# Side-chain swaps in an antibody Fv against a phage protein

The surface this antibody Fv covers on its target, a phage protein, is mostly helical, with loop residues at its edges. It is rich in glutamate and lysine, with isoleucines and phenylalanines set among the charges. Nothing here has been measured at the bench: the structures and the effects on binding are all model predictions.

Target sequence: MISPIILSSINQNLKEIERNELLETNIESGDYGLALSESDVKDIINSRDNTLKGYGRIELDIKVTKQLIENIYTSQYTNVDNYLEAINDMQEIFYYLKNETDDKICDDEVIEILGEFYEKFSGNMDNVRGEADEFAKKFKFGEV

Starting design: VH: QITLKESGPTLVKPTQTLTLTCTVSGFSLISVNVHWIRQPPGKALEWLGVITFNDEKYYNAAFMSRLTITKDNSKNQVVLTMNNMDPVDTATYYCARTSYASDALGYWGQGTLVTVSS VL: DIQMTQSPSSLSASVGDRVTITCKASQDISDNLAWYQQKPGKAPKLLIYDASYLETGVPDRFSGSGYGTDFTFTISSLQPEDIATYFCQQDHSYPYTFGQGTKLEIK

The two are predicted to dock like this:
Amino acid sequence: MISPIILSSINQNLKEIERNELLETNIESGDYGLALSESDVKDIINSRDNTLKGYGRIELDIKVTKQLIENIYTSQYTNVDNYLEAINDMQEIFYYLKNETDDKICDDEVIEILGEFYEKFSGNMDNVRGEADEFAKKFKFGEV
Amino acid sequence: QITLKESGPTLVKPTQTLTLTCTVSGFSLISVNVHWIRQPPGKALEWLGVITFNDEKYYNAAFMSRLTITKDNSKNQVVLTMNNMDPVDTATYYCARTSYASDALGYWGQGTLVTVSS
Amino acid sequence: DIQMTQSPSSLSASVGDRVTITCKASQDISDNLAWYQQKPGKAPKLLIYDASYLETGVPDRFSGSGYGTDFTFTISSLQPEDIATYFCQQDHSYPYTFGQGTKLEIK
């Protein structure tokens, strides 16, 4: 049986790994004039964890969030003013779509879907959210 | 990377059946509709039909009596079958899928020219 | 079937010109109209969807407008690489139907 102290240490190491992985995105995003502070990274991880908890999901890495960040900083519609908000909103919408499609659409495809929505609405996350809701409704009515 | 590719014979004799396969990659056939379109040389595009993400099929009435579209989601394939080919059916045949954000045809295969002659 | 009547059938313009192509539907299609570019020997490329939305990766010199039956496609400043045939297409109802195309040339 693993003690509470050992479980706490393992969780701290996982959070440190996730923090470092998100900070590493600054290497490439810097070419686009975009960067995440340590405070921004903390906010992103907390936002993801709250979303996962709300859906009863568990993830052991931050791979999805990293891929979403890459799509966001390469977009012409992303700037220093909307970068953090777009990341947090895209994470939330990603897991919304995974939940509403019963995980039948793989992570890479959901990321592509959200990239198209982001470009369609010029980075307006309220409109992206509405489009994701419409997509999920169409998917649900297609099930037998 | 989203791709579609048409494959099948490029030469068909009159009265024969044409079978074309659209092989897709980078997306699931349960998430989008796949359409078949053709273009006779020097002419406008003609819509042939669609198979939807949930396996509904719709055909252009002009071709409906001799046209069948099927798919296999696990093989990433959509198949067009067109019976009783005639020289007027000579065209480049395309498969295309909808964009995620609209019913517009955002992704096309390269097309395959099918010639119908003796 | 919804007929899509496109005009002009051909157009010649200089680099830097503003180019306008129109498309008329035989019945109300709301905003369910797409514009495609097709170069010789290539598949159509989607430029504009839902009458006015720019497809990802398409330069912003391309634009579309319209609602109902009358639609307009515009190239704000013609570039040499824009030599192609342009088609409108309705996705309001099956069968999907295409305009006959506008062949655009540089003079």
């Amino acid at each position: 049986m693993i003690s509470p102290i050992i479980l706490s240490s393992i969780n701290q190491n996982l959070k440190e790994i996730e923090r470092n992985e998100l900070l590493e995105t600054n290497i490439e995003s810097g070419d686009y004039g975009l960067a995440l502070s340590e405070s921004d990274v903390k906010d992103i991880i907390n936002s993801r964890d709250n979303t996962l908890k709300g859906y009863g999901r568990i993830e052991l890495d931050i791979k999805v969030t990293k891929q979403l960040i890459e799509n966001i900083y390469t977009s012409q519609y992303t700037n220093v003013d909307n970068y953090l908000e777009a990341i947090n909103d895209m994470q939330e919408i990603f897991y919304y779509l995974k939940n509403e499609t019963d995980d039948k659409i793989c992570d890479d495809e959901v990321i592509e879907i959200l990239g198209e929505f982001y470009e369609k609405f010029s980075g307006n996350m309220d409109n992206v959210r509405g489009e994701a809701d419409e997509f999920a409704k169409k998917f649900k009515f297609g099930e037998v | 990377q989203i791709t579609l590719k048409e494959s099948g014979p490029t030469l068909v004799k009159p009265t024969q059946t044409l079978t074309l396969t659209c092989t897709v990659s980078g997306f699931s056939l349960i998430s989008v509709n796949v359409h078949w379109i053709r273009q006779p040389p020097g002419k406008a595009l003609e819509w042939l039909g669609v198979i939807t993400f949930n396996d509904e099929k719709y055909y252009n009435a002009a071709f409906m009596s001799r046209l069948t579209i099927t798919k296999d989601n696990s093989k990433n394939q959509v198949v067009l079958t067109m019976n009783n080919m005639d020289p007027v059916d000579t065209a480049t045949y395309y498969c295309a899928r909808t964009s995620y954000a609209s019913d517009a045809l955002g992704y096309w295969g390269q097309g395959t020219l099918v010639t119908v002659s003796s | 079937d919804i007929q899509m009547t496109q005009s002009p059938s051909s157009l010649s313009a200089s680099v830097g010109d503003r180019v306008t192509i129109t498309c008329k539907a035989s019945q109300d299609i709301s905003d369910n109209l797409a514009w495609y570019q097709q170069k010789p020997g290539k598949a159509p490329k989607l430029l504009i969807y839902d009458a006015s939305y720019l497809e990802t990766g398409v330069p912003d010199r391309f634009s579309g407008s319209g609602y109902g039956t009358d639609f307009t496609f515009t190239i704000s400043s013609l570039q040499p690489e824009d030599i192609a045939t342009y088609f409108c297409q309705q996705d309001h109802s099956y069968p999907y139907t295409f305009g006959q195309g506008t062949k655009l040339e540089i003079k």

Numbering runs sequentially along each chain rather than by an antibody scheme. Binder residues are labelled VH or VL, and unlabelled residues belong to the target.

In the starting model, CDR-H3 lies along the target's helical stretch from E109 to K120. CDR-H1 reaches K104, E109 and F139, CDR-H2 meets K138 and G142, and VL residues gather around K120. Each trial is made on the running best and compared with it.

## Trial 1: VH F53->Y

VH F53, in CDR-H2, rests against K138 and G142. With tyrosine there, the design ranks about the same, and the start remains the running best. The new residue keeps the K138 contact and hydrogen bonds to its backbone, but no longer lies against G142. The gain and loss may simply cancel.

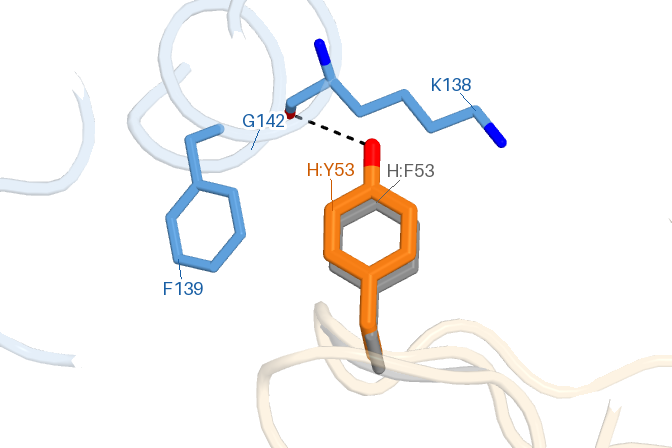
VH F53->Y beside target K138, F139 and G142, with the old side chain gray, the new one orange and target residues blue. These views use one predicted model apiece and draw its polar contacts as dashes; the text follows the consensus of the predictions, so the two can differ.

## Trial 2: VH F27->R and VL Y49->Q

VH F27 in CDR-H1 only grazes E109, while the framework residue VL Y49 leans on K120. Predicted binding is far weaker, and neither swap is kept. The model cannot place this variant reliably, so there are no new contacts to read. Losing a ring beside K120 or disturbing the shape of CDR-H1 could each be responsible.

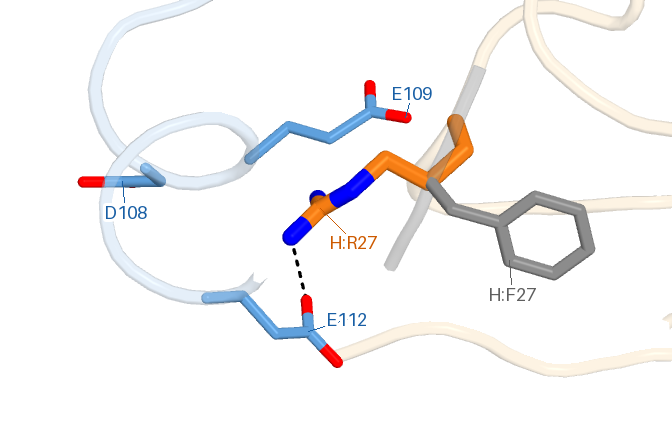
VH F27->R near target D108, E109 and E112.

## Trial 3: VH S99->L

VH S99 sits in CDR-H3, just within reach of E116. The leucine variant ranks far better and becomes the running best.

Leucine packs against E116, probably covering the hydrocarbon part of the glutamate, which serine is too short to do. Even a charged residue offers some greasy surface. The gain comes although VH N54 loses its packing with G142, VH A101 its packing with K120, and VH Y107 its hydrogen bond to E116.

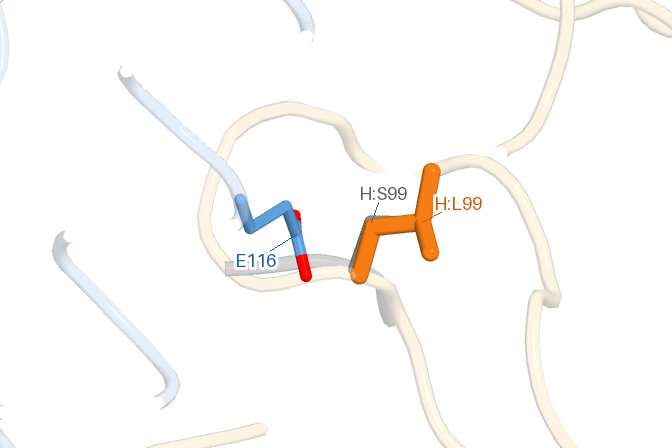
VH S99->L next to target E116.

## Trial 4: VH Y100->N and VH Y107->R

Both tyrosines belong to CDR-H3. VH Y100 lies across E109, E112, I113 and E116, hydrogen bonding to E109 and, through its own backbone, to E116. VH Y107 now has no consistent target contact. The predicted effect is strongly negative, and the pair is dropped. No dependable bound structure emerges. Losing the broad contact of VH Y100 is the likelier cause, though the swaps are not separated here.

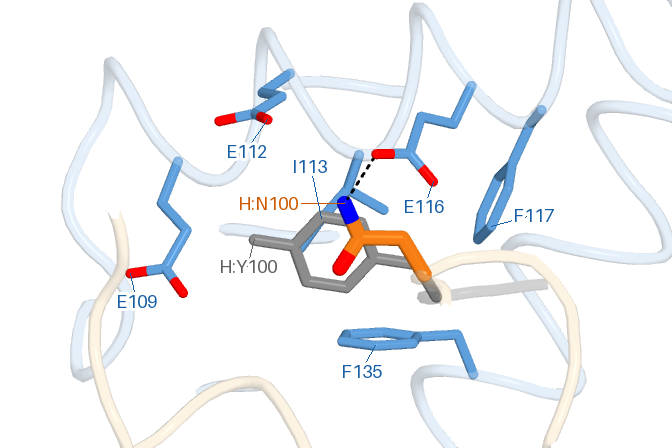
VH Y100->N among target E109, E112, I113 and E116.

## Trial 5: VH S28->P and VL T56->D

VH S28 in CDR-H1 hydrogen bonds to E109 through its backbone, and VL T56 in CDR-L2 brushes E119. This variant is predicted to bind far worse and is set aside. Its placement is uncertain, but chemistry suggests two possible reasons: proline has no backbone NH to offer E109, and aspartate brings a negative charge toward E119.

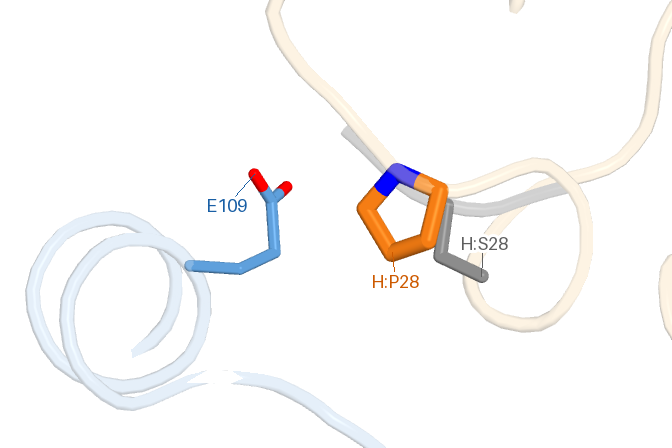
VH S28->P beside target E109.

## Trial 6: VH A101->Y

VH A101 in CDR-H3 touches F117, and its backbone hydrogen bonds to E116 and K120. Tyrosine ranks far worse, so alanine stays. The model settles on no clear complex. With the backbone this close to the target helix, a large ring probably cannot fit without shifting the loop.

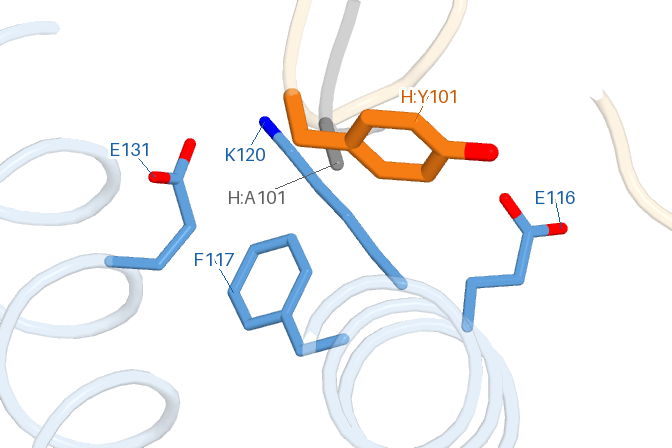
VH A101->Y with target E116, F117, K120 and E131.

## Trial 7: VH F53->E

This swap puts an acid in place of the ring that rests on K138 and G142. Predicted binding is weaker, and the running best is unchanged. Glutamate makes only a glancing contact with K138, with no salt bridge. It appears to give up the ring's packing while adding negative charge near an already acidic surface.

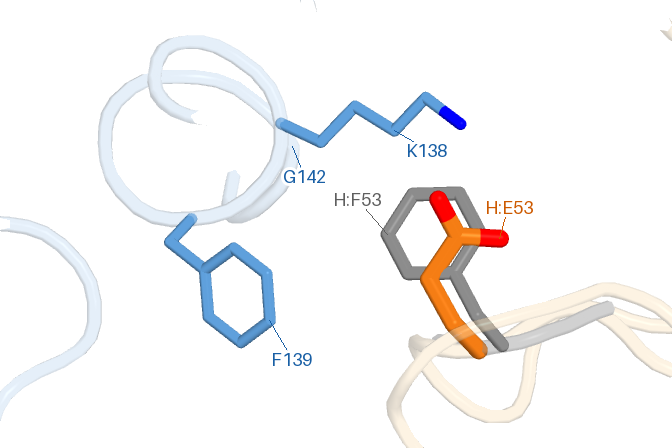
VH F53->E near target K138, F139 and G142.

## Trial 8: VH I30->D

VH I30 in CDR-H1 nestles against K104 and F139. Aspartate has a large negative predicted effect and is not kept. It scarcely reaches F139 and does not pair with K104, although VH A101 regains its packing with K120. The site seems to need nonpolar bulk against the phenylalanine ring and the lysine's carbon chain.

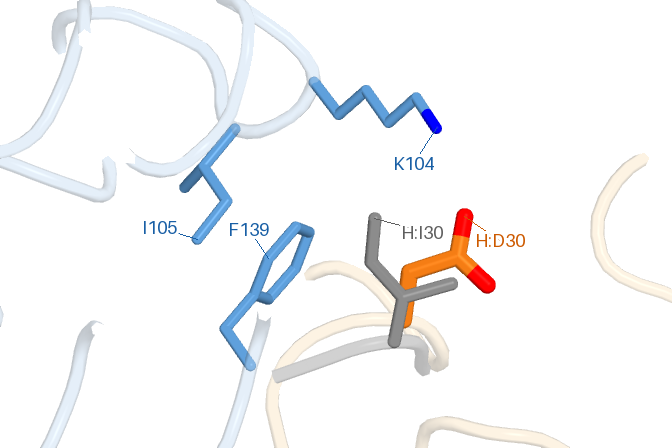
VH I30->D beside target K104, I105 and F139.

## Trial 9: VH L99->I and VL Y53->F

VH L99 covers E116, and VL Y53 in CDR-L2 lies against K120. Together the swaps rank worse, and both are discarded. Phenylalanine preserves the K120 contact, whereas isoleucine only skims E116. Branching closer to the backbone may spoil the fit at VH position 99, but a cost from the missing VL hydroxyl cannot be excluded.

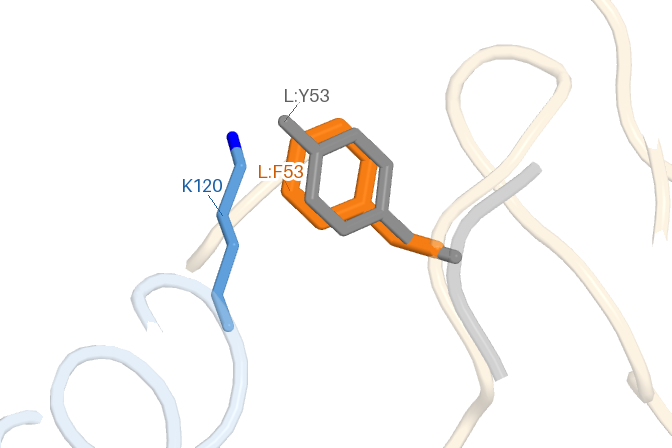
VL Y53->F next to target K120.

## Trial 10: VH Y100->M

Here VH Y100, which spans the helix from E109 to E116, is replaced alone. The methionine variant is predicted to bind far worse, and tyrosine is retained. The model offers no trustworthy arrangement of the two proteins. A flexible nonpolar chain presumably replaces neither the flat ring nor the hydrogen bond to E109.

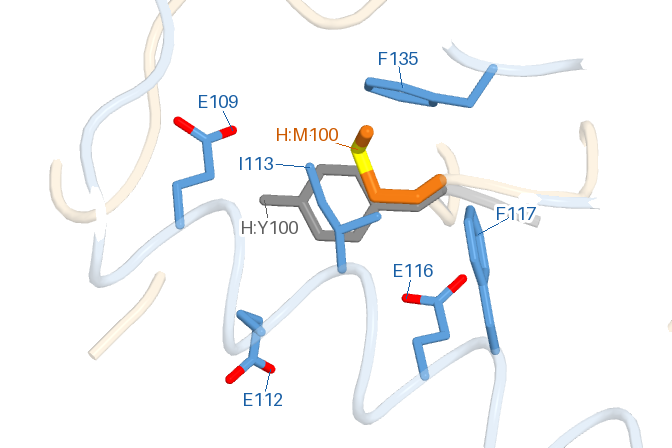
VH Y100->M, laid onto the earlier design's pose, with target E109, E112, I113 and E116.

## Trial 11: VH Y100->L

Leucine replaces the same tyrosine over E109, E112, I113 and E116. Predicted binding is again far weaker, leaving the running best as it is. This variant also lacks a reliable placement. Taken with methionine, it suggests that hydrophobic bulk alone is insufficient at a site ringed by glutamates.

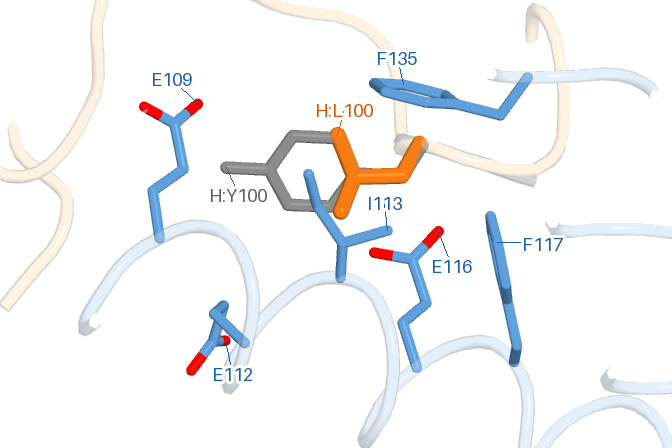
VH Y100->L, superimposed on the earlier design's pose, with target E109, E112, I113 and E116.

## Trial 12: VL Y53->W

VL Y53 is one of the rings flanking K120. With tryptophan the design ranks worse, so the swap is dropped. The larger ring still meets K120, and VH A101 gains packing there, but VH Y100 loses its contact with E112. The extra bulk may nudge the Fv into a less favorable position on the helix.

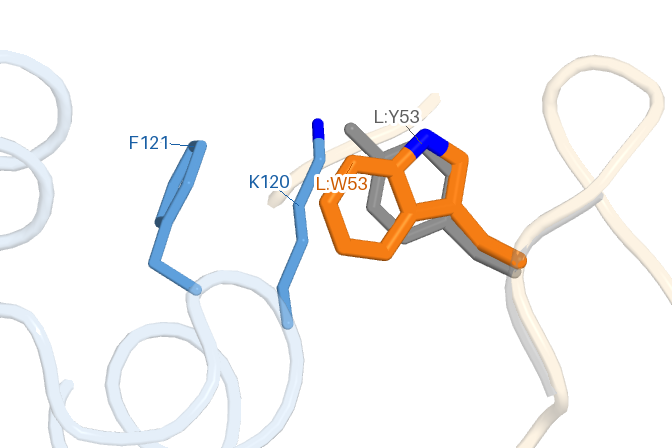
VL Y53->W beside target K120 and F121.

## Trial 13: VH F53->K

Lysine takes the place of the CDR-H2 ring lying on K138 and G142. The predicted effect is positive, and this variant, which also carries VH L99, becomes the running best.

The lysine touches F135, K138 and F139 only lightly, so its own contacts do not explain the result. Elsewhere, VH S28 adds a hydrogen bond to E109, VH I30 reaches I105, and VH N33 hydrogen bonds to E143. The loops may seat better, and a positive charge may suit the acidic surroundings despite nearby K138. That would also fit glutamate ranking worse and neutral tyrosine changing little.

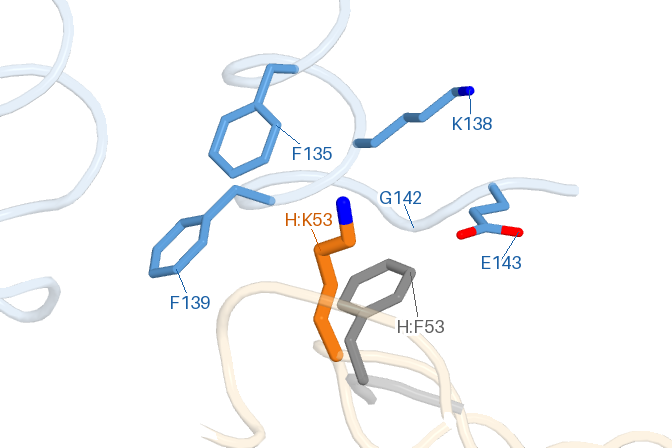
VH F53->K among target F135, K138, F139, G142 and E143.

## Trial 14: VH S31->T and VH K53->M

VH S31 in CDR-H1 hydrogen bonds to E109, while VH K53 sits loosely by F135, K138 and F139. Predicted binding is stronger, and both swaps pass into the running best.

Threonine keeps the hydrogen bond and adds packing against I105, E109 and F135. Methionine settles onto F135, K138 and F139. VH D103 also gains a salt bridge to K138, while VH I30 leaves I105. Both new side chains plausibly help cover the hydrophobic patch around F135, but neither is tested alone, so the credit belongs to the pair.

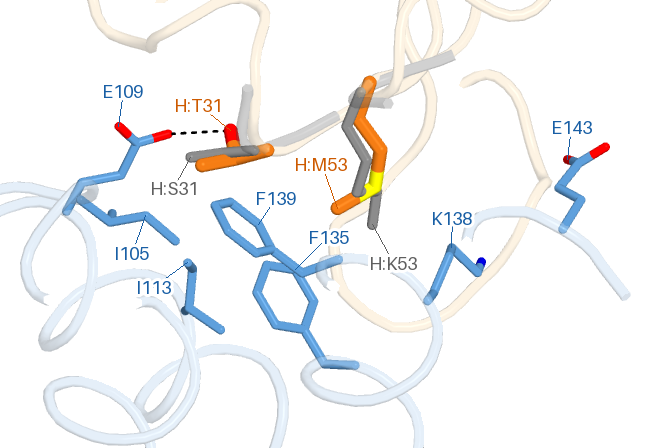
VH S31->T and VH K53->M with target I105, E109, F135, K138 and F139.

## Trial 15: VL N32->D and VL H92->D

Neither VL N32 in CDR-L1 nor VL H92 in CDR-L3 holds a lasting contact with the target. Predicted binding is essentially unchanged, and the swaps are not carried forward. The aspartates find no steady partners either, and are probably too distant for their charge to matter much.

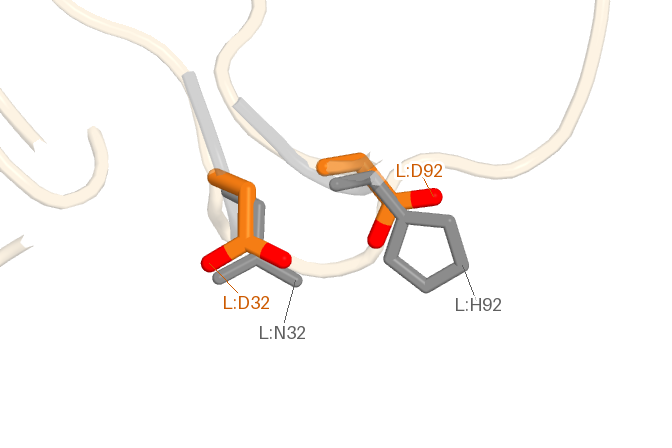
VL N32->D and VL H92->D, with no target residue close enough to be drawn.

## Trial 16: VH S28->H and VH A101->Y

VH S28 now bonds to E109 through both backbone and side chain. VH A101 fits against E116, F117 and E131, with backbone hydrogen bonds to E116 and K120. The variant ranks far worse and is set aside.

Histidine retains only the backbone bond to E109. Tyrosine contacts E116, F117 and K120 and keeps the backbone bond to K120, but both it and VH Y100 lose their backbone bonds to E116. VL Y53 also comes off K120. This looks like a ring displacing CDR-H3, consistent with trial 6, though histidine may add to the cost.

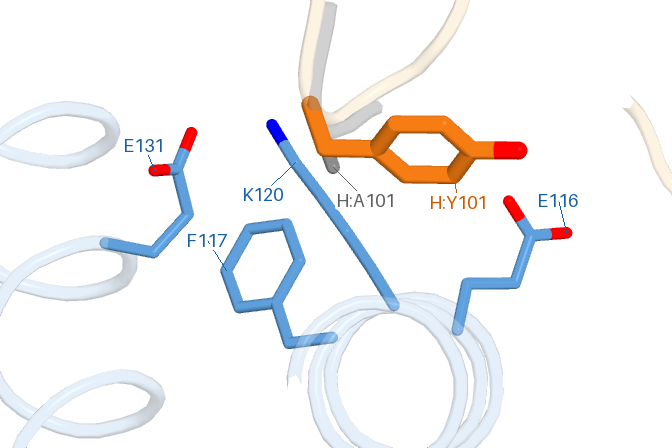
VH A101->Y among target E116, F117, K120 and E131.

## Trial 17: VH Y100->R

VH Y100 still covers E109, E112, I113 and E116, with hydrogen bonds to E109 and E116. The arginine variant is predicted to bind worse, so tyrosine stays.

Arginine forms salt bridges with E109, E112 and E116 and rests on I113. New packing appears between VH I30 and I105, VH T31 and I113, and VH E56 and G142, but VH positions 100 and 101 lose their backbone bonds to E116. Exposed salt bridges may not repay the loss of those bonds and the ring's fit. The setback is smaller than with methionine or leucine, although those swaps are made on an earlier design.

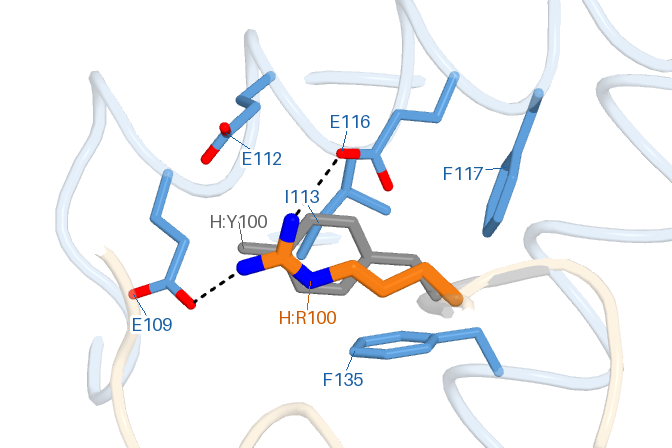
VH Y100->R with target E109, E112, I113 and E116.

## The overall best

The best design is the one from trial 14, which differs from the start by VH S31->T, VH F53->M and VH S99->L. It ranks far better than the start, and its interface is predicted with confidence.

Final design: VH: QITLKESGPTLVKPTQTLTLTCTVSGFSLITVNVHWIRQPPGKALEWLGVITMNDEKYYNAAFMSRLTITKDNSKNQVVLTMNNMDPVDTATYYCARTLYASDALGYWGQGTLVTVSS VL: DIQMTQSPSSLSASVGDRVTITCKASQDISDNLAWYQQKPGKAPKLLIYDASYLETGVPDRFSGSGYGTDFTFTISSLQPEDIATYFCQQDHSYPYTFGQGTKLEIK

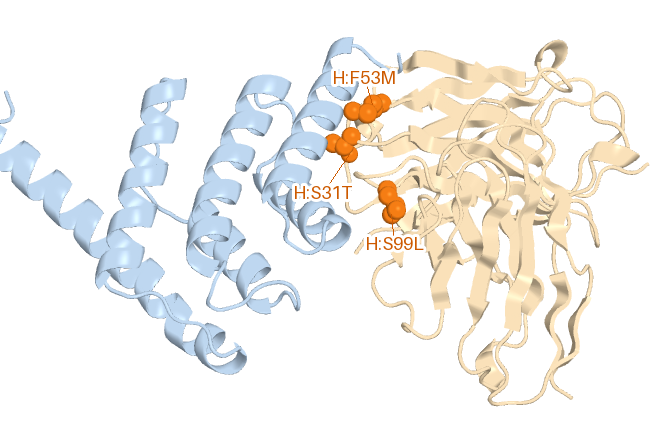
The whole final complex, with the target pale blue, the binder pale orange and the side chains that differ from the start as orange spheres.

## What this target wants from a binder

Along the helix from E109 to K120, the predictions favor a closely fitted CDR-H3: leucine at VH 99 against E116, tyrosine at VH 100 for broad packing and a hydrogen bond, and a small alanine at VH 101 that lets the backbone approach. VL Y49 and VL Y53 flank K120, while VL D50 forms a salt bridge with it.

Around I105, F135 and F139, they favor nonpolar cover, with isoleucine at VH 30 and the combination of threonine at VH 31 and methionine at VH 53. The small hydroxyl side chains of VH S28 and VH T31 supply hydrogen bonds to neighboring E109.

The predictions disfavor acids at VH 30 or VH 53, even with target lysines close by, as well as a large ring at VH 101, tryptophan at VL 53 and every tested replacement of VH Y100. Proline or histidine at VH 28, arginine at VH 27, isoleucine at VH 99 and glutamine at VL 49 are suspect, though each appears only in a paired swap. Charged as this surface is, the predictions generally favor close packing and intact backbone hydrogen bonds over simply placing an opposite charge nearby.